Substitutions in a minibinder against protein ApaG

The target was protein ApaG: MAEGKKYEIAVKVHTTYLPEQSDEALDRYVFAYTIVLSNTGTVTAQLISRHWVIADGSGGVQEVRGLGVVGEQPLLKPGDTYEYTSGTAISTPVGSMKGSYQMVAEDGLRFDAPIPEFILSVPRILH

The starting binder was: RKKFEFNMEEKLPLSGGREVKVSLHILVKDGEVEVSVKAKPEELDEEVEEEMEKLKEEWRKKFL

In silico complex, binder last:
């Protein structure tokens, strides 16, 4: 029998390379990532903070921790969605990101919403 | 009412073959652009501060 989780935020990610903010001569590859958060659980929860681990193709790693996302700490009722776009830069044309959001449920329980690893890659155009 | 947040780390080259690692944070909200650059570790060197200000201005222009 399948059971729904009480505390669950689903995370979907879409990435876009930003050539106008990038500079290949400086090994700067800028990406936007759009996140869609969906409360698939049964209780209201608030996003408090974010944690990102960003890896490039040469073994470099960045960690980002901060309160909120885009200056906000959204409150998500069951069935709510919240969408935002942020960005980062890596020193290689390919890299990856993963992380979590720190959530607090209406009953006071703290839980993490995991962000599965996704790839950042400069588009390749062939003729 | 565009909102955007950006984080990166960068190595800034300095005179004499030196370099310093900095973190950059940008928040675009309510028609304003806030840019913060910090050295890791914190530096009091005038050259470091000058280069960080150049980086800050460069990125501010990209988001205006």
């Amino acid at each position: 029998m399948a059971e729904g989780k009480k505390y669950e935020i689903a995370v979907k990610v879409h990435t876009t390379y930003l050539p106008e903010q990038s500079d290949e001569a400086l090994d700067r590859y800028v990406f936007a990532y759009t996140i869609v958060l969906s409360n698939t659980g049964t209780v209201t929860a608030q996003l408090i903070s974010r944690h990102w681990v960003i890896a490039d193709g040469s073994g470099g790693v960045q960690e980002v921790r901060g309160l909120g996302v885009v200056g906000e700490q959204p409150l998500l009722k069951p069935g709510d969605t919240y969408e935002y776009t942020s960005g980062t830069a890596i020193s290689t044309p390919v890299g990856s990101m993963k992380g979590s959001y720190q959530m607090v449920a209406e009953d006071g329980l703290r839980f993490d919403a995991p962000i599965p690893e996704f790839i950042l890659s400069v588009p390749r155009i062939l003729h | 009412r565009k909102k955007f947040e950006f984080n990166m780390e960068e190595k800034l080259p300095l005179s004499g073959g030196r370099e310093v690692k900095v973190s950059l944070h940008i928040l675009v909200k309510d028609g304003e652009v806030e840019v913060s650059v910090k050295a890791k570790p914190e530096e009091l060197d005038e050259e470091v501060e000058e280069e960080m200000e150049k980086l800050k201005e460069e990125w501010r222009k990209k988001f205006l």

All structures and binding outcomes here were predicted by a model, not measured.

Step 1 made K3F+F6Q+M8L+K62T in the binder. K3 had formed a salt bridge with target E72, F6 had rested on target V30 and G87 to A89, M8 had touched target A89, and K62 had sat near target R28. Per the model, binding moved sharply downward from the start. The variant could not be placed reliably, perhaps because polar glutamine covered the nonpolar patch under F6 poorly.

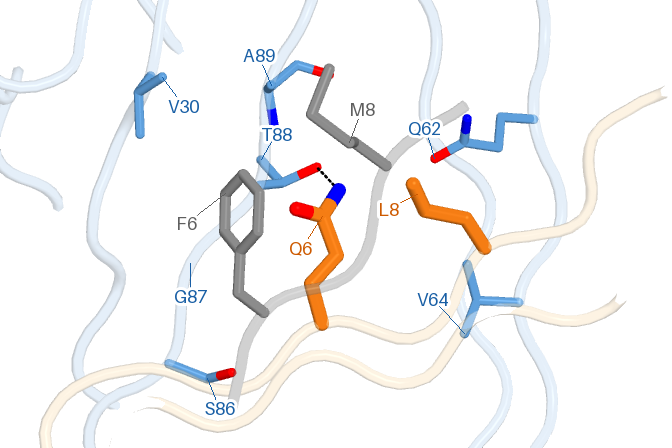
F6Q+M8L near target V30, G87 and A89, with old side chains gray, new ones orange and target residues blue. Each close-up shows one of several predicted models, with close polar atoms joined by dashes; some don't hold up in repeat predictions, and the text doesn't count them.

Step 2 applied F6A+N7S+E9Q+E58A to the starting design. Next to F6 on the binder's first strand, N7 had hydrogen-bonded to target R50. E9 had touched target Q62, and the helix residue E58 had paired with target R28. In this model, the binder appeared far worse at binding. No dependable complex emerged, and losing both a ring and a salt bridge was a plausible cause.

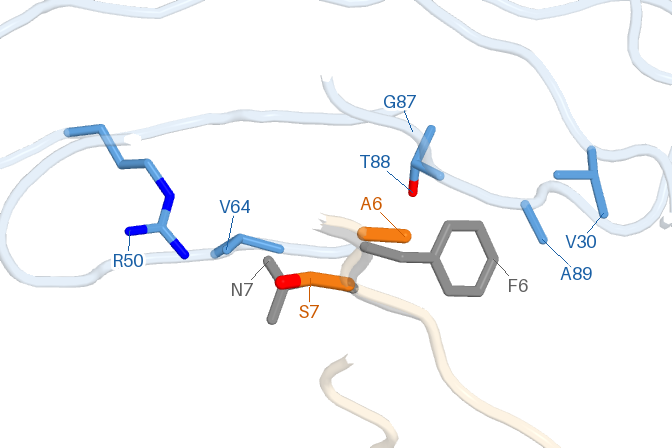
N7S+F6A beside target V30, R50 and V64.

Step 3 tried E5H+E10W+L27I+E58I. E5 had paired with target R50, E10 and E58 with target R28, and L27 had leaned on target V70 and G71. The variant was predicted to lose much of its affinity. Its position was uncertain, but removing acidic partners from both target arginines probably hurt.

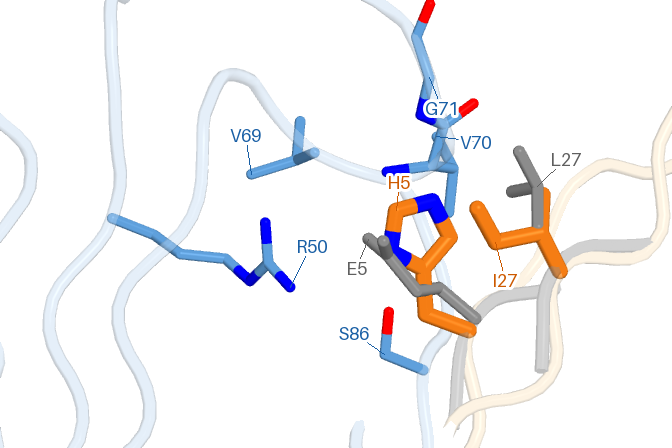
E5H+L27I overlaid on the earlier pose, near target R50, V70 and G71.

Step 4 introduced K21L+L55F, on the binder's second strand and helix, where neither old residue had made lasting contact with the target. In the computational screen, the pair was predicted to strengthen binding, and it became the best design so far. The new residues also stayed off the target, so contacts did not explain the gain. Either might have improved packing within the binder.

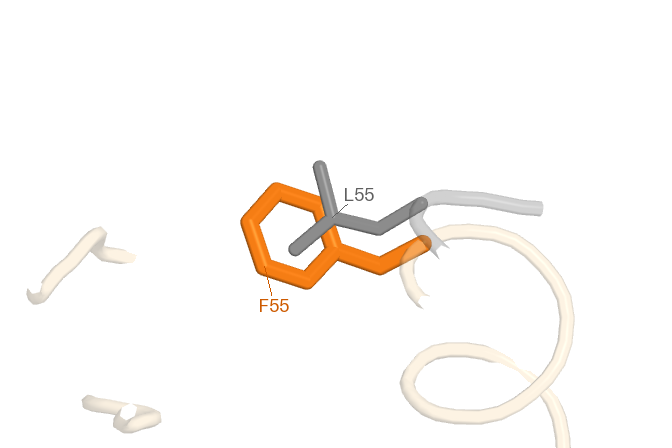
L55F, with no target residue close enough to draw.

Step 5 added F6T+E10G+K29F+W59E to that design. F6 had covered target V30, G87 and T88, E10 and W59 had met target R28, and K29 had bonded to the backbone of target G71. Per the model, binding fell steeply, leaving no trustworthy pose. Exchanging two interface rings for polar groups, and putting flexible glycine in a strand, may all have contributed.

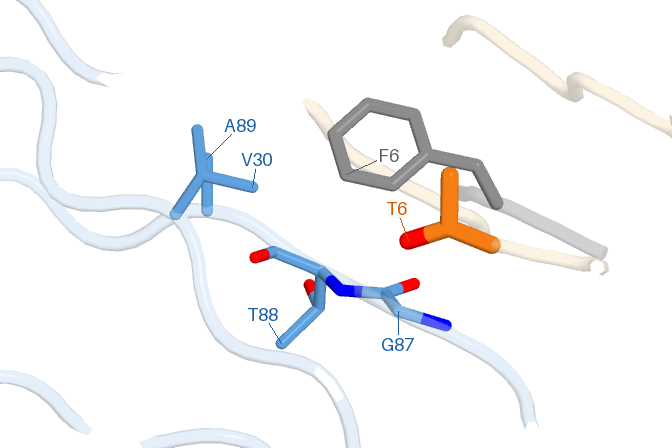
F6T overlaid on the earlier pose, near target V30, G87 and T88.

Step 6 made E9R+L21K+S36E+F55L, which reversed both substitutions from step 4. Of the old residues, only E9 had steadily touched the target, at Q62. In this model, the binder appeared much worse at binding, and its placement was unclear. The reversals presumably surrendered the earlier gain, though their effect could not be separated from that of the other charge changes.

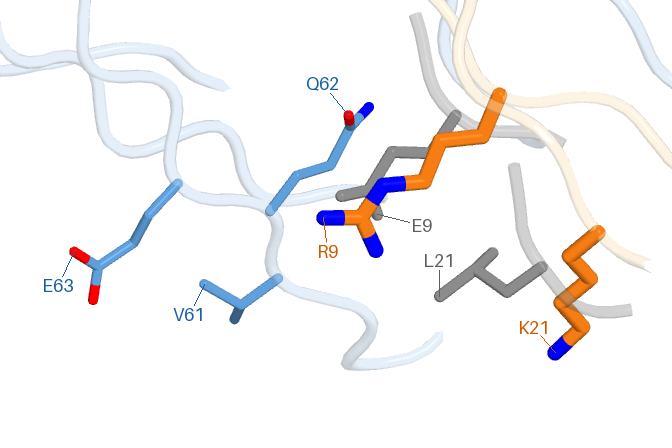
E9R+L21K, shown with target V61, Q62 and E63.

Step 7 tested F4A+N7Q+M8Q+K62Q. F4 had lain along target T85 to G87, while N7, M8 and K62 had faced target R50, A89 and R28, respectively. The variant suffered a large loss of predicted affinity. With no reliable complex to inspect, reduced hydrophobic surface at binder positions 4 and 8 was a reasonable suspect.

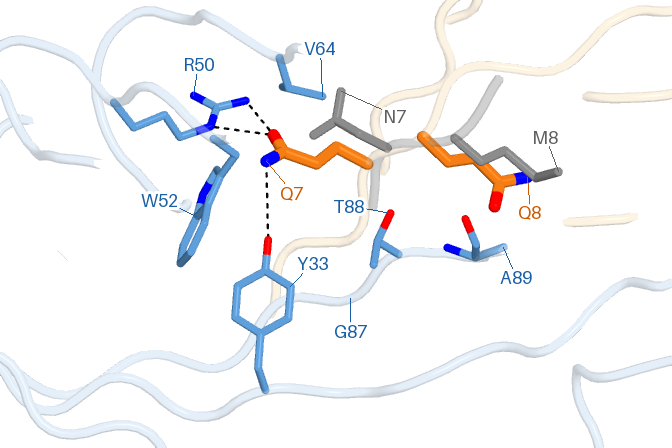
N7Q+M8Q near target Y33, R50 and A89.

Step 8 tried E5D+N7D+E9Q+E49L. E5 and N7 had shared target R50, E9 had touched target Q62, and E49 had lacked a steady partner. The set was predicted to weaken binding. The salt bridge to target R50 passed from binder position 5 to D7, while D5 hydrogen-bonded to target S86. E10 and K29 also lost their bonds to target R28 and G71. Aspartate at position 5 was probably too short to reach the arginine.

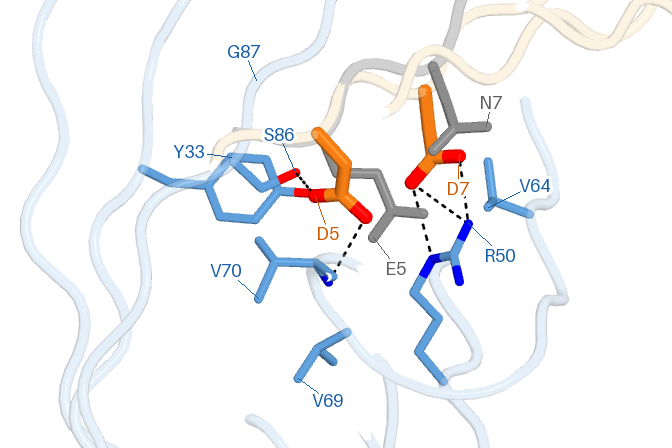
E5D+N7D around target R50, V70 and S86.

Step 9 made E10K+K29V. E10 had formed a salt bridge with target R28, and K29 a hydrogen bond with target G71. Per the model, binding moved far downward, without a credible bound arrangement. Lysine at binder position 10 would be expected to repel the arginine, and a valine side chain cannot donate a hydrogen bond.

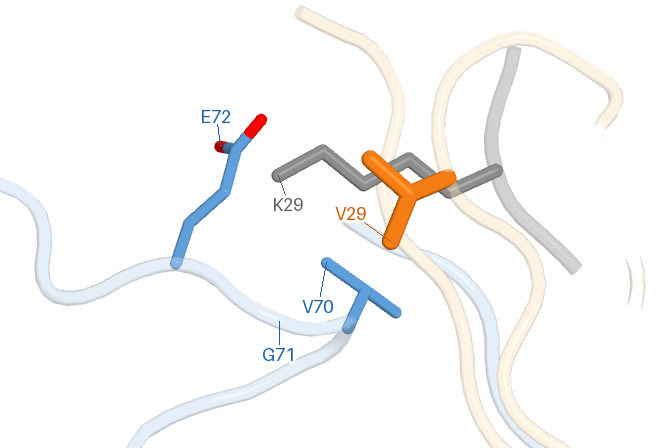
K29V overlaid on the earlier pose, beside target V70, G71 and E72.

Step 10 introduced K3G+E9Y+E10Y+K29W. K3 and K29 had held the target loop from V70 to E72, while E9 and E10 had met target Q62 and R28. In this model, the binder appeared far poorer at binding. The new contacts were uncertain, but the added rings could not have replaced the salt bridges of K3 and E10.

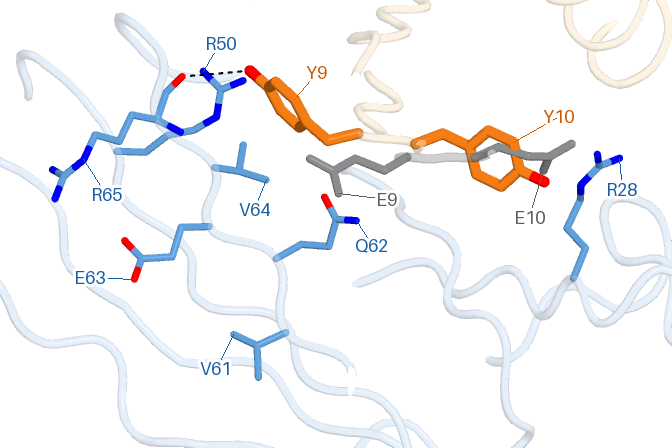
E9Y+E10Y near target R28, Q62 and E63.

Step 11 changed the first strand with F4V+E5Q+M8I+E9H. F4 had spanned target T85 to G87, and E5, M8 and E9 had engaged target R50, A89 and Q62. The variant lost a great deal of computed affinity. V4 reached only target T85, and the salt bridges to target R50 and E72 disappeared. Added contacts, including I8 with target T88 and H9 with target V64, apparently could not compensate.

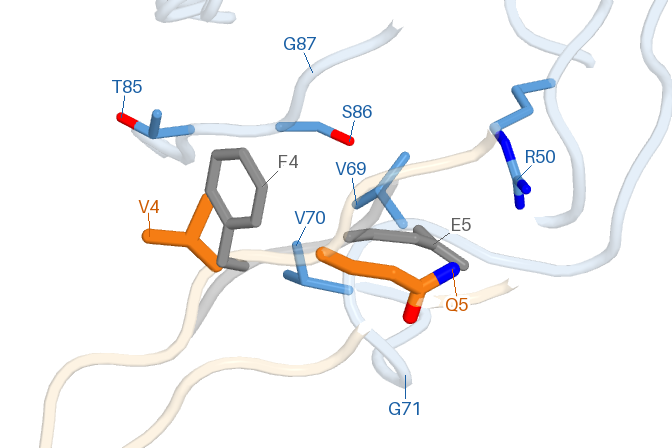
E5Q+F4V beside target R50, V70 and T85.

Step 12 tested K3F+F4R+F6N+K62W. K3 had paired with target E72, F4 and F6 had lined the target strand around G87, and K62 had neighbored target R28. The screen predicted greatly weakened binding and gave no clear pose. Making both phenylalanine positions polar likely stripped away much of the strand's packing.

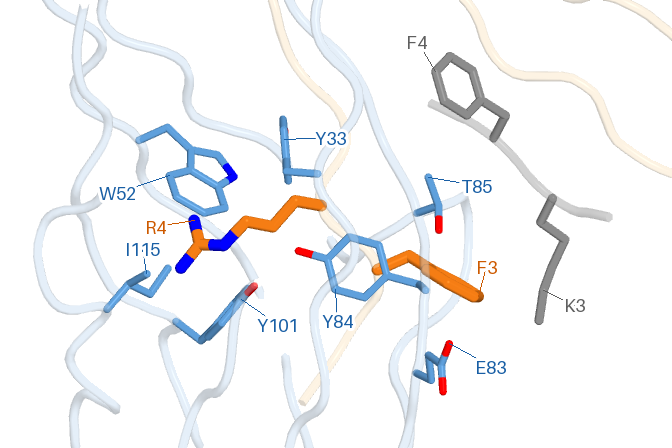
K3F+F4R overlaid on the earlier pose, with target E83, Y84 and T85.

Step 13 tried F6T+M8W+E10Q+W59Y. F6 and M8 had covered target G87 to A89, and E10 and W59 had contacted target R28. Per the model, binding dropped sharply, and the geometry was unresolved. Threonine may have been too small and tryptophan too bulky, while glutamine gave up a charge pair.

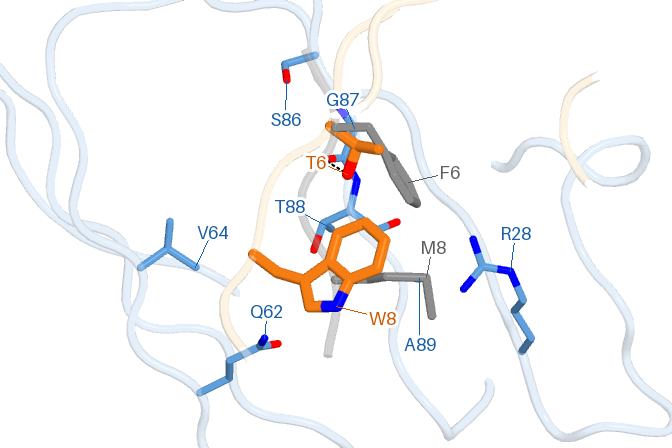
F6T+M8W near target R28, T88 and A89.

Step 14 made F6L+E10Y+L27T+W59D. F6 had touched target V30, L27 target V70, and E10 and W59 target R28. In this model, the binder appeared much less able to bind and had no dependable placement. Leucine kept binder position 6 hydrophobic, so the fault might have lain in its shape or in the other substitutions.

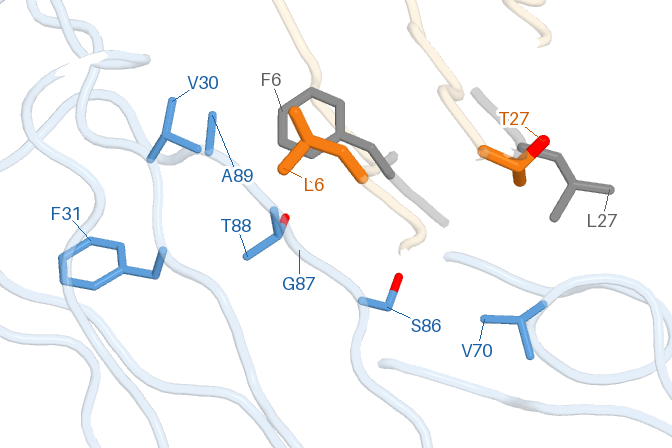
F6L+L27T beside target V30, V70 and G87.

Step 15 introduced E9Q+K62V. E9 had lain against target Q62, and binder K62 had held a positive charge near target R28. The variant roughly kept its predicted affinity and was not carried forward. Q9 added a hydrogen bond to the backbone of target E63, V62 met target Q21, and W59 reached target V30 and A89. Losses, including the salt bridge from E10 to target R28, may have offset these gains.

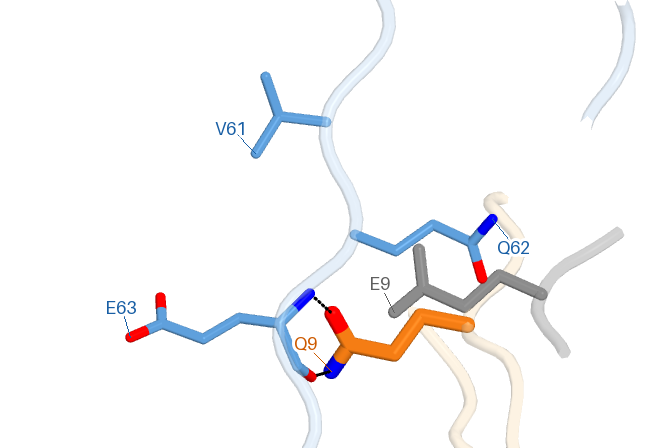
E9Q alongside target V61, Q62 and E63.

Step 16 tested F4N+F6A+N7M+K29E. Both phenylalanines had rested on target G87, N7 had bonded to target R50, and K29 to target G71. The set was predicted to weaken binding severely. No reliable structure resulted, but lost aromatic packing and lost hydrogen bonds were both likely costs.

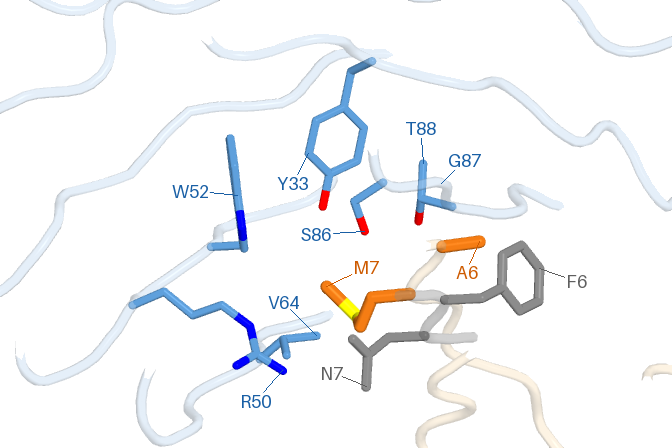
N7M+F6A near target Y33, R50 and G87.

Step 17 tried F4I+F6D. The two old rings had together covered target T85 to T88 and V30. Per the model, binding moved steeply downward, with the binder's position left in doubt. Changing this pair alone was thus enough, possibly because a charged aspartate is costly to bury against a nonpolar patch.

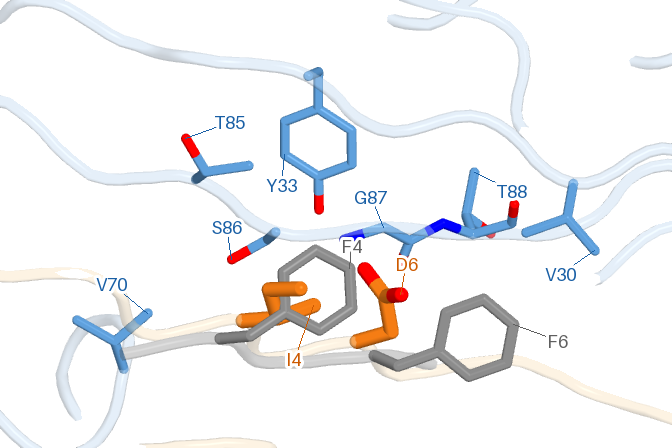
F4I+F6D overlaid on the earlier pose, near target V30, T85 and G87.

Step 18 made N7D+F55L. N7 had hydrogen-bonded to target R50, and F55 had made no lasting target contact. In this model, the binder appeared worse at binding. D7 formed a salt bridge with target R50 and binder H25 also bonded to it, while K29 released target G71. As in step 8, a new charge pair did not ensure a gain, although removing F55 could have been responsible here.

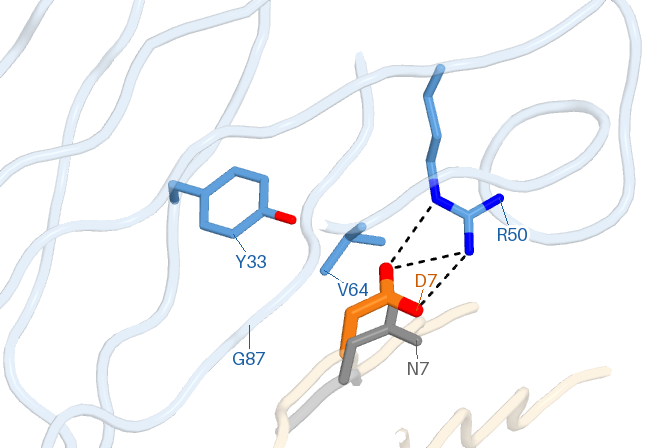
N7D beside target Y33, R50 and V64.

Step 19 applied N7Q+E9Q+S23N+K62V to the best design so far, still that of step 4. N7, E9 and K62 had faced target R50, Q62 and R28, while S23 had lacked a steady contact. The screen predicted stronger binding, and the set was kept. Q7 hydrogen-bonded to both target Y33 and R50, N23 only grazed target E63, and Q9 and V62 behaved much as in step 15. Since that step had been neutral, the gain seemed to depend on N7Q or S23N, with glutamine's longer reach the likelier explanation.

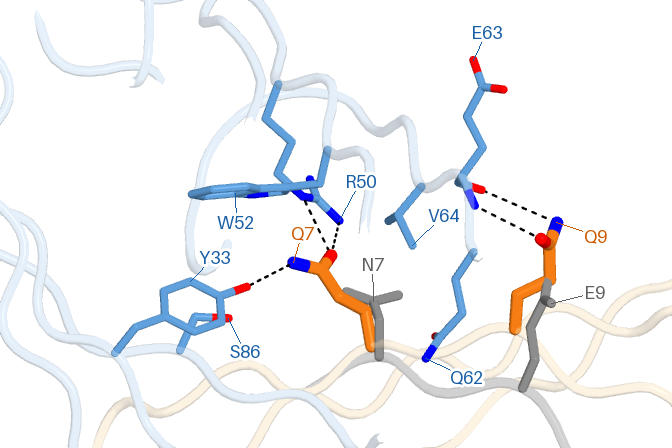
N7Q+E9Q near target Y33, R50, Q62 and E63.

The best design overall carried N7Q+E9Q+K21L+S23N+L55F+K62V and was predicted to bind far better than the start, with a confidently modelled interface: RKKFEFQMQEKLPLSGGREVLVNLHILVKDGEVEVSVKAKPEELDEEVEEEMEKFKEEWRKVFL

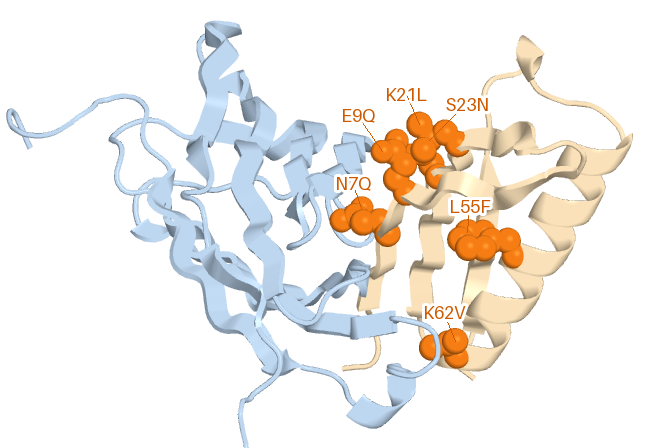
The final complex, with the target pale blue, the binder pale orange and side chains that differ from the start as orange spheres.

The predictions favored a binder whose first strand paired backbone to backbone with the target at G87, through binder positions 5 and 7. One face of that strand carried hydrophobic F4, F6 and M8 over target T85 to A89. The other carried long polar side chains: E5 for the charge of target R50, Q7 for target Y33 and R50, and Q9 for the backbone of target E63.

Around this strand, the favored design paired basic K3 with target E72 and acidic E58 with target R28. It placed nonpolar L27 on target V70, W59 on target R28, V30 and A89, and V62 and F63 on target Q21. Binder L21 and F55 were favored as a pair despite lying outside the interface.

The predictions argued against small or polar replacements for binder F4 and F6, shortening or neutralizing E5, aspartate at binder position 7, and added positive charge near target R28. Because every step combined substitutions, these warnings applied more firmly to the combinations than to any single residue.